# Side-chain changes in a minibinder against COP23

The surface this binder covers on circadian oscillating protein COP23, from Chamaesiphon, is built from strands, loops and stretches of helix. It mixes isoleucines and aromatic rings with serines and charged side chains. The 63-residue minibinder meets it mainly through helices 1 and 3.

Target sequence: MNRLKLNARFIGLTVTLGSMLLPTFLHPVPIHALPKTTFACIKKGNDPVTVARRGDRVTSPMITWRDKSWGSYTPEKRCQIVSQRLTKAVASSGKLSSLDMTHGVVNSIPVVCYITQKGEKCNSENILFSLKASERGQEQKTIDELLNFSKLGSGSGSVRGGGTGPSTTPLTYGDAIENAFNRAAPDDIDDIK

Starting binder: DDDEEAKNFILKSYKKNLSKFSKSDSDEAKAFREFGKKEKAGKLTDDDYDDFFEVLLDFLFEQ

In silico complex, binder last:
Amino acid sequence: MNRLKLNARFIGLTVTLGSMLLPTFLHPVPIHALPKTTFACIKKGNDPVTVARRGDRVTSPMITWRDKSWGSYTPEKRCQIVSQRLTKAVASSGKLSSLDMTHGVVNSIPVVCYITQKGEKCNSENILFSLKASERGQEQKTIDELLNFSKLGSGSGSVRGGGTGPSTTPLTYGDAIENAFNRAAPDDIDDIK
Amino acid sequence: DDDEEAKNFILKSYKKNLSKFSKSDSDEAKAFREFGKKEKAGKLTDDDYDDFFEVLLDFLFEQ
């Protein structure tokens, strides 16, 4: 029963992109395979925003790019670059729940970077974006602000008074994105073609 | 110290890569020209270095 029809016509959509194709079984795209998570830069109102996409689901804005103080690198340009780096990060880890953020210094410049394993450090290959010199010492605040994008809002700080609120455990960036997919609404995708 | 080391790295990277952007109207080429103009005039600010490093990140490391 492992004999798939070698239907080159079904693979024809992909043949133009690859010349190192094994039999169609290497591309057994399960027609209902779990879609990969990617990140895209879209417009919401006047703001470029980074969103995550999985199949036909799109999160609310995860990062809103408004800082115009980066000279020739406009908010749109930074949105595009960081969204591409996040897509590469998830692709290399293979799963979203392994994605997190940390900060460090590369060539004496403060940066925010992605990690896919605990204990990884910032290096020239995992930088998401740099910070201004005036932001030294505020890197963790920047990461915390990035975690506050969820539609459920932040965890609202400590829970007092007896009820158990939403998750009180700090989420990885990947966990926060996963939660956002669970709340995604179709009307958030009208800006995506 | 750390700020001076960062600025020295940025200046060195600018000089090393300047010729790669001499011909185009890309955002990167505009950034190189703007940084270079301020460098020659002695008018680089801390923000100019920070802004230019973001440009360097985009092209120095394989995407």

All structures and outcomes here are computed predictions, and none has been checked by experiment. Each mutant is made from and compared with the reference, the best design so far. Changes are always in the binder, and target residues are labelled as such.

## D58E

Problem: Is D58E worth synthesizing if the goal is tighter binding?

Solution: Probably not; predicted binding looks unchanged. On helix 3, D58 hydrogen-bonds to target Y73 and rests against target Y73 and I81. The longer glutamate keeps the isoleucine contact but exchanges the tyrosine for a salt bridge to target R85, apparently an even trade. The starting design remains the reference.

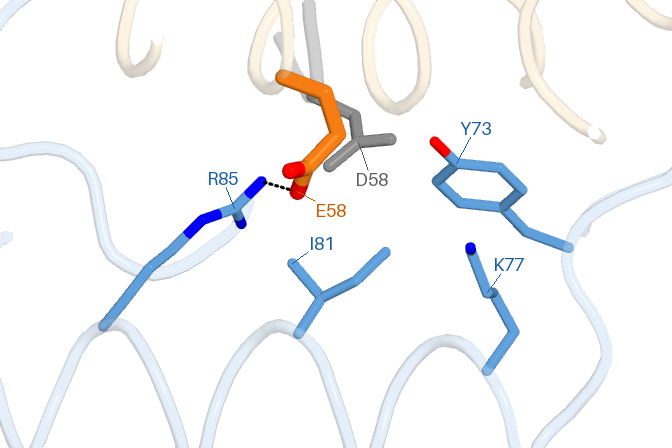
D58E beside target Y73, K77, I81 and R85, with the old side chain gray, the new one orange and target residues blue. Dashes in these pictures mark polar contacts in a single prediction; the text follows the consensus of the predictions, so the two can differ.

## D58L

Problem: Does D58L leave binding unchanged?

Solution: No, predicted binding goes down. Leucine cannot make aspartate's hydrogen bond to target Y73, and the mutant has no reliable placement on the target. Since glutamate is tolerated, this position probably needs a polar or acidic tip. The change is dropped.

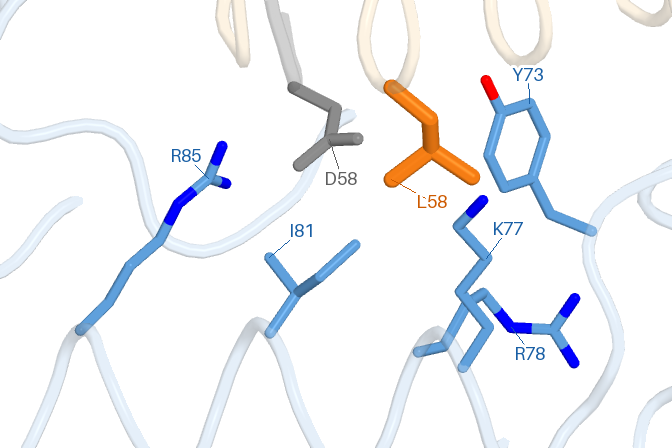
D58L with target Y73, K77, R78, I81 and R85.

## D27E, E28L and R33K

Problem: Would the mutant with D27E, E28L and R33K bind less well than the reference?

Solution: No, it is expected to bind about as well. On helix 2, L28 gives up glutamate's hydrogen bond to target Y73 and salt bridge to target K77. Position 27, previously just grazing the target, takes over that bridge, which may compensate. Neither side chain at 33 makes a lasting contact. The reference stays.

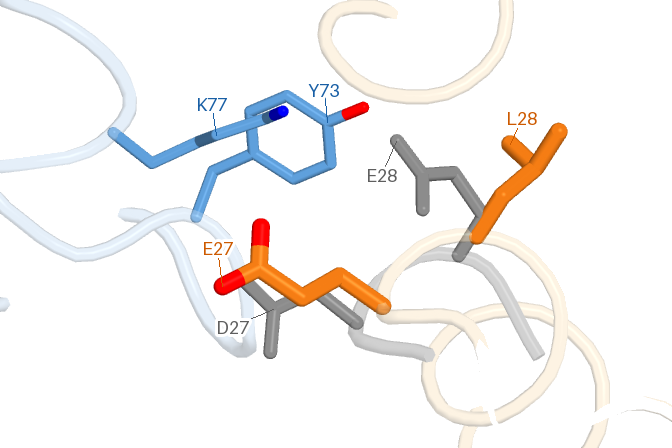
E28L and D27E near target Y73 and K77.

## D51E, D58E and L60K

Problem: The budget covers only mutants that improve binding. Does D51E with D58E and L60K qualify?

Solution: It qualifies; predicted binding goes up. On helix 3, D51 touches target W70, hydrogen-bonds to the backbone of target G71 and pairs with target K132. E51 instead lies along target W70 and G71 and hydrogen-bonds to both backbone and side chain of target S72. E58 again trades target Y73 for R85, while position 60 makes no stable contact before or after.

Elsewhere, D50 gains contact with target W70 but loses its bond to target A133, E54 gains a backbone hydrogen bond to target Y73, and E28 releases target Y73 and K77. The extra reach of E51 may help, but no mutant isolates D51E or L60K. All three changes enter the reference.

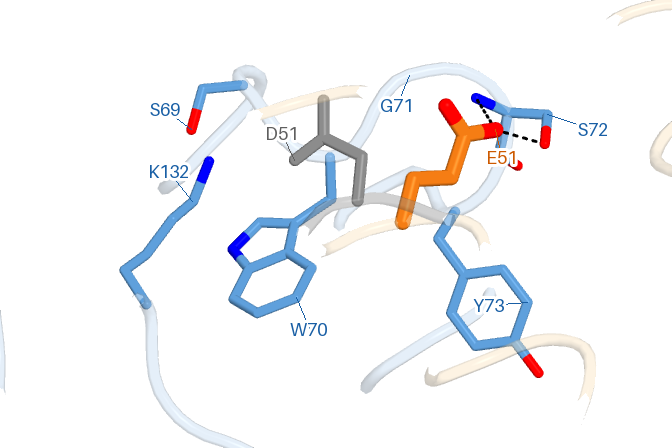
D51E among target W70, G71, S72 and K132.

## L57W

Problem: Does L57W weaken or strengthen the association with the target?

Solution: It greatly weakens the modelled association. L57, on helix 3, sits against target I127, a pairing of aliphatic side chains. With tryptophan, no dependable bound arrangement emerges, suggesting that the double ring is too bulky here. Leucine stays.

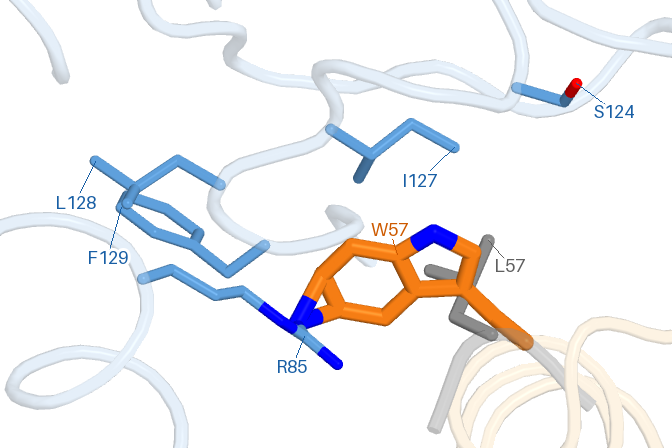
L57W with target R85, S124, I127 and F129.

## D2E

Problem: Is D2E worth making in pursuit of tighter binding?

Solution: Yes, the prediction says it likely is. At the start of helix 1, D2 only brushes target S108 and R136. E2 lies against target R136, forming a salt bridge and a backbone hydrogen bond. One more methylene seems to bring the acid within reach of the arginine. D2E is carried forward.

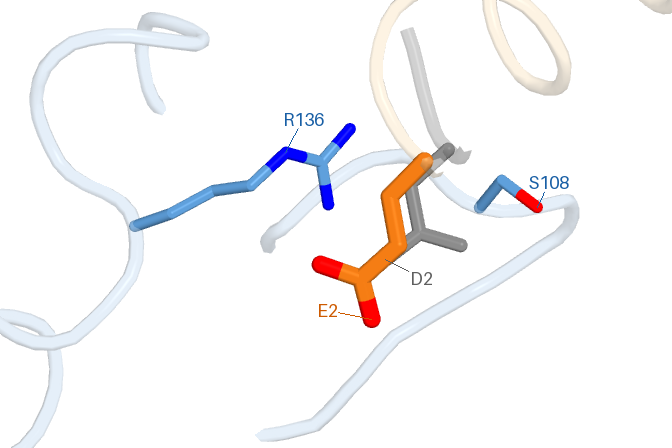
D2E beside target S108 and R136.

## E2N, F53Y and E58R

Problem: Do E2N, F53Y and E58R together leave binding unchanged?

Solution: No, computed binding goes down. Neutral N2 loses the hold on target R136. On helix 3, Y53 covers target I109 and S130 just as phenylalanine does. In the current reference, E58 hydrogen-bonds to target Y73 and pairs with target K77; R58 touches target Y73 and I81 but brings a positive charge near that lysine.

Other contacts shift too: D27 gains a bridge to target K77, D50 loses one to target K132, and E51 moves its backbone partner from target S72 to G71. Removing two acids that face basic residues plausibly explains the decline, though the blame cannot be divided. None of the changes is kept.

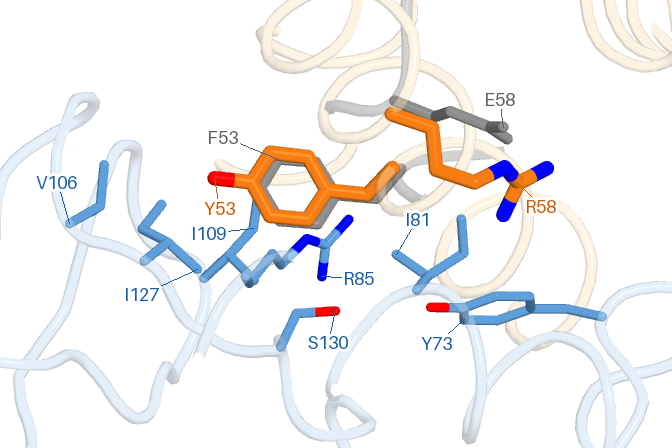
F53Y and E58R with target Y73, I81, R85, I109 and S130.

## F61D

Problem: Would the F61D mutant bind less well than the reference?

Solution: No, it is predicted to bind better. F61, near the end of helix 3, touches target S124 in the starting design but has no regular partner in the reference. Aspartate forms a salt bridge with target R85. K60 also pairs with target E125, and D50 swaps its bridge to target K132 for a hydrogen bond to the backbone of target A133. Matched charges appear to serve this end of the helix better than an idle ring. F61D joins the reference.

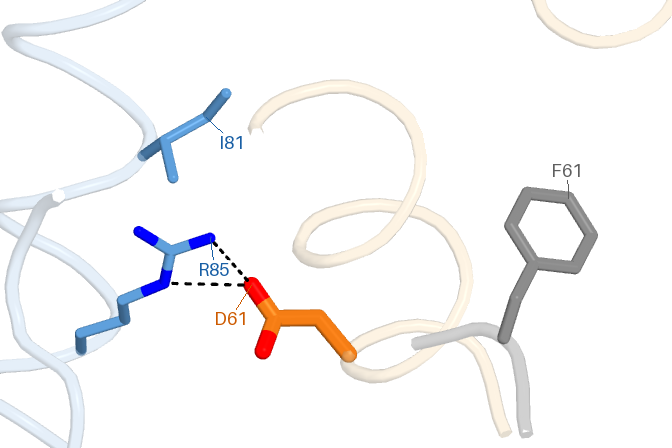
F61D near target I81 and R85, with the old binder laid onto the new pose.

## A31Q

Problem: With funds only for improved binders, does A31Q qualify?

Solution: It doesn't; predicted binding is flat. A31 on helix 2 has no consistent contact, whereas glutamine hydrogen-bonds to target S72. That bond may only repay the cost of shedding water and ordering a flexible side chain. Alanine stays.

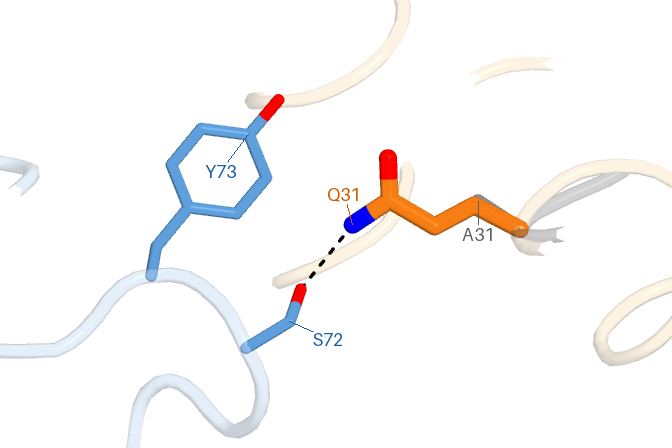
A31Q beside target S72 and Y73.

## D27E

Problem: Does D27E alone weaken or strengthen the association?

Solution: It does neither in the prediction. Neither acid at this helix 2 position engages the target steadily, so the bridge to target K77 seen alongside E28L and R33K does not recur. The reference is unchanged.

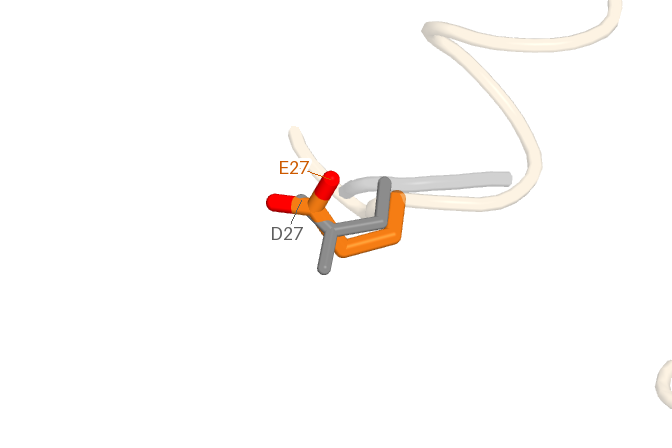
D27E, with no target residue close enough to be drawn.

## D50N

Problem: Does D50N merit synthesis as a tighter binder?

Solution: Probably not; modelled binding is about the same. On helix 3, D50 nestles against target W70 and K132 and hydrogen-bonds to the backbone of target A133. The similarly shaped asparagine keeps the packing without the bond, suggesting that both bond and charge are dispensable. D50 is retained.

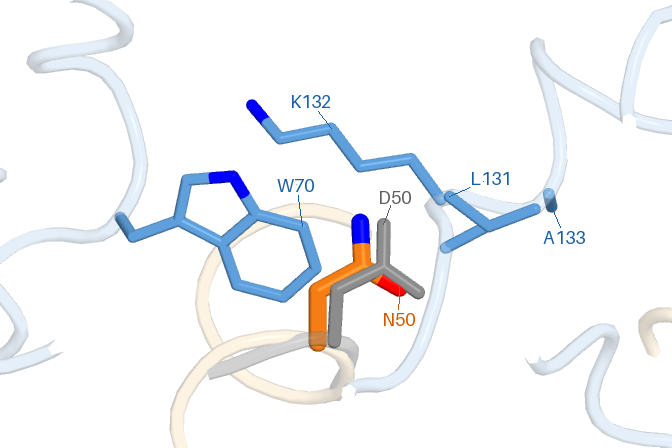
D50N with target W70, L131, K132 and A133.

## L57W in the current reference

Problem: With D2E and F61D now present, does L57W leave binding unchanged?

Solution: No, predicted binding falls steeply. L57 still rests on target I127, and the tryptophan mutant again cannot be placed with confidence. Gains elsewhere do not seem to make room for the ring, and leucine stays.

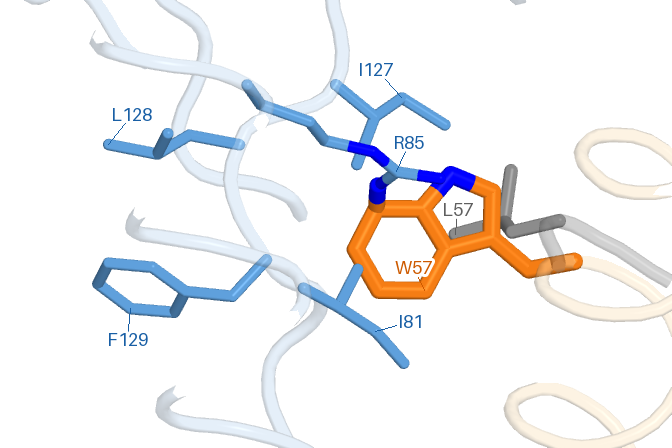
L57W with target I81, R85, I127 and F129.

## D50T

Problem: Would the D50T mutant bind less well than the reference?

Solution: Yes, far less well by prediction. Threonine keeps the packing against target W70 and K132 and loses the bond to target A133, exactly as asparagine does, so the contacts do not explain the drop. One possibility is that threonine's branching next to the backbone suits this helical site poorly. The change is discarded.

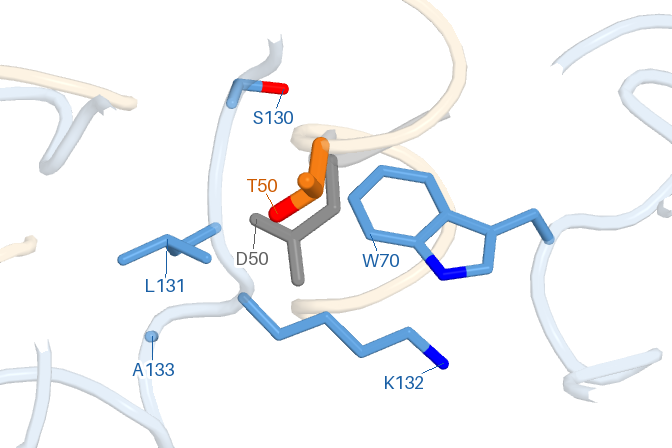
D50T with target W70, S130, K132 and A133.

## D50Y

Problem: If only improvements earn a place in the budget, does D50Y qualify?

Solution: It doesn't; expected binding goes down. Tyrosine leaves target W70 and the backbone bond, lying against target I109, K132 and A133 and hydrogen-bonding to target R136. D27, E51 and K60 gain polar contacts, but D3 loses its bridge to target R136, and E51 loses its hold on target G71 and the backbone of target S72. The large ring may disturb more than it adds. The reference stands.

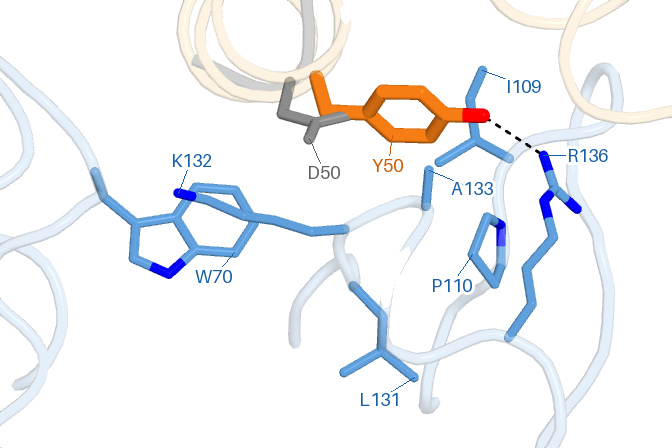
D50Y among target W70, I109, K132, A133 and R136.

## D47I, E51M and K60L

Problem: Do D47I, E51M and K60L together weaken or strengthen the association?

Solution: They sharply weaken the predicted association. In the reference, D47 pairs with target K132, E51 hydrogen-bonds to target S72, and K60 pairs with target E125. Hydrophobic replacements cannot reproduce these links along helix 3, and the mutant's position on the target is uncertain. The loss of polar partners is the likely cause, though no single change can be blamed. All three are dropped.

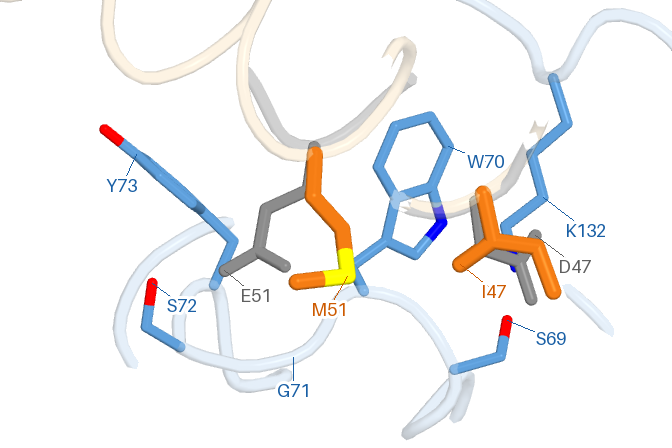
E51M and D47I near target W70, G71, S72 and K132, with the mutant laid onto the earlier design's pose.

## E51A

Problem: Is E51A worth synthesizing for tighter binding?

Solution: No, it is predicted to bind worse. Alanine still touches target W70 but loses the contact with target G71 and the hydrogen bonds to target S72. Glutamate's length and polar tip therefore seem to matter at this loop. E51 stays.

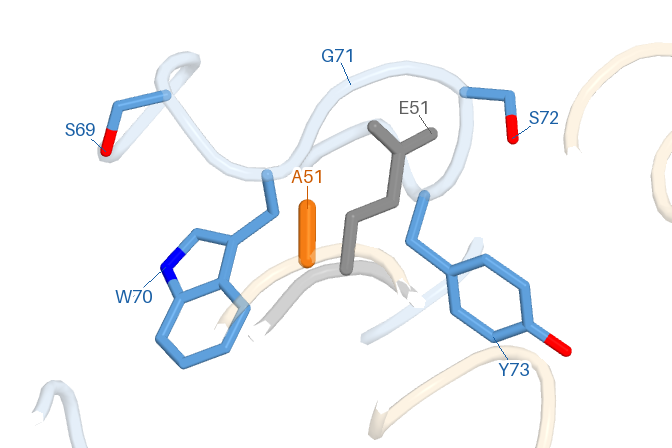
E51A beside target W70, G71, S72 and Y73.

## The design with D2E, D51E, D58E, L60K and F61D

The best design overall carries these five changes. It is predicted to bind far better than the start, and its interface is modelled with confidence.

Final binder: DEDEEAKNFILKSYKKNLSKFSKSDSDEAKAFREFGKKEKAGKLTDDDYDEFFEVLLEFKDEQ

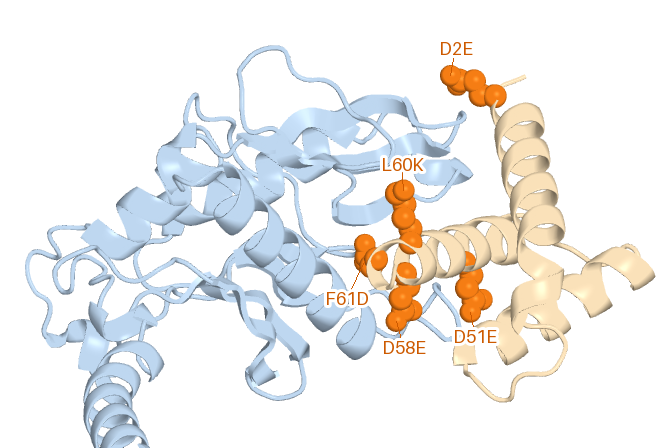
The whole final complex, with the target pale blue, the binder pale orange and the side chains that differ from the start as orange spheres.

## What this target wants

The predictions favor a hydrophobic contact patch bordered by acids. A6, I10 and F53 cover target I109, V55 meets target Y73, and L57 meets target I127. E54 lies against target W70 and Y73 and hydrogen-bonds to target S130. Of these positions, only 57 is varied alone, and it strongly prefers leucine to tryptophan.

Around the patch, the favored design sets E2 and D3 against target R136, D47 against target K132, E58 against target K77 and D61 against target R85, with basic K60 facing target E125. Position 2 benefits from glutamate's reach, position 51 suits a long hydrogen-bonding side chain, and position 50 accepts aspartate or asparagine.

The predictions argue against tryptophan at 57, threonine or tyrosine at 50, alanine at 51 and leucine at 58, and against combinations that strip or reverse the paired charges. The changes tried on helix 2 leave predicted binding level, even when they add a hydrogen bond.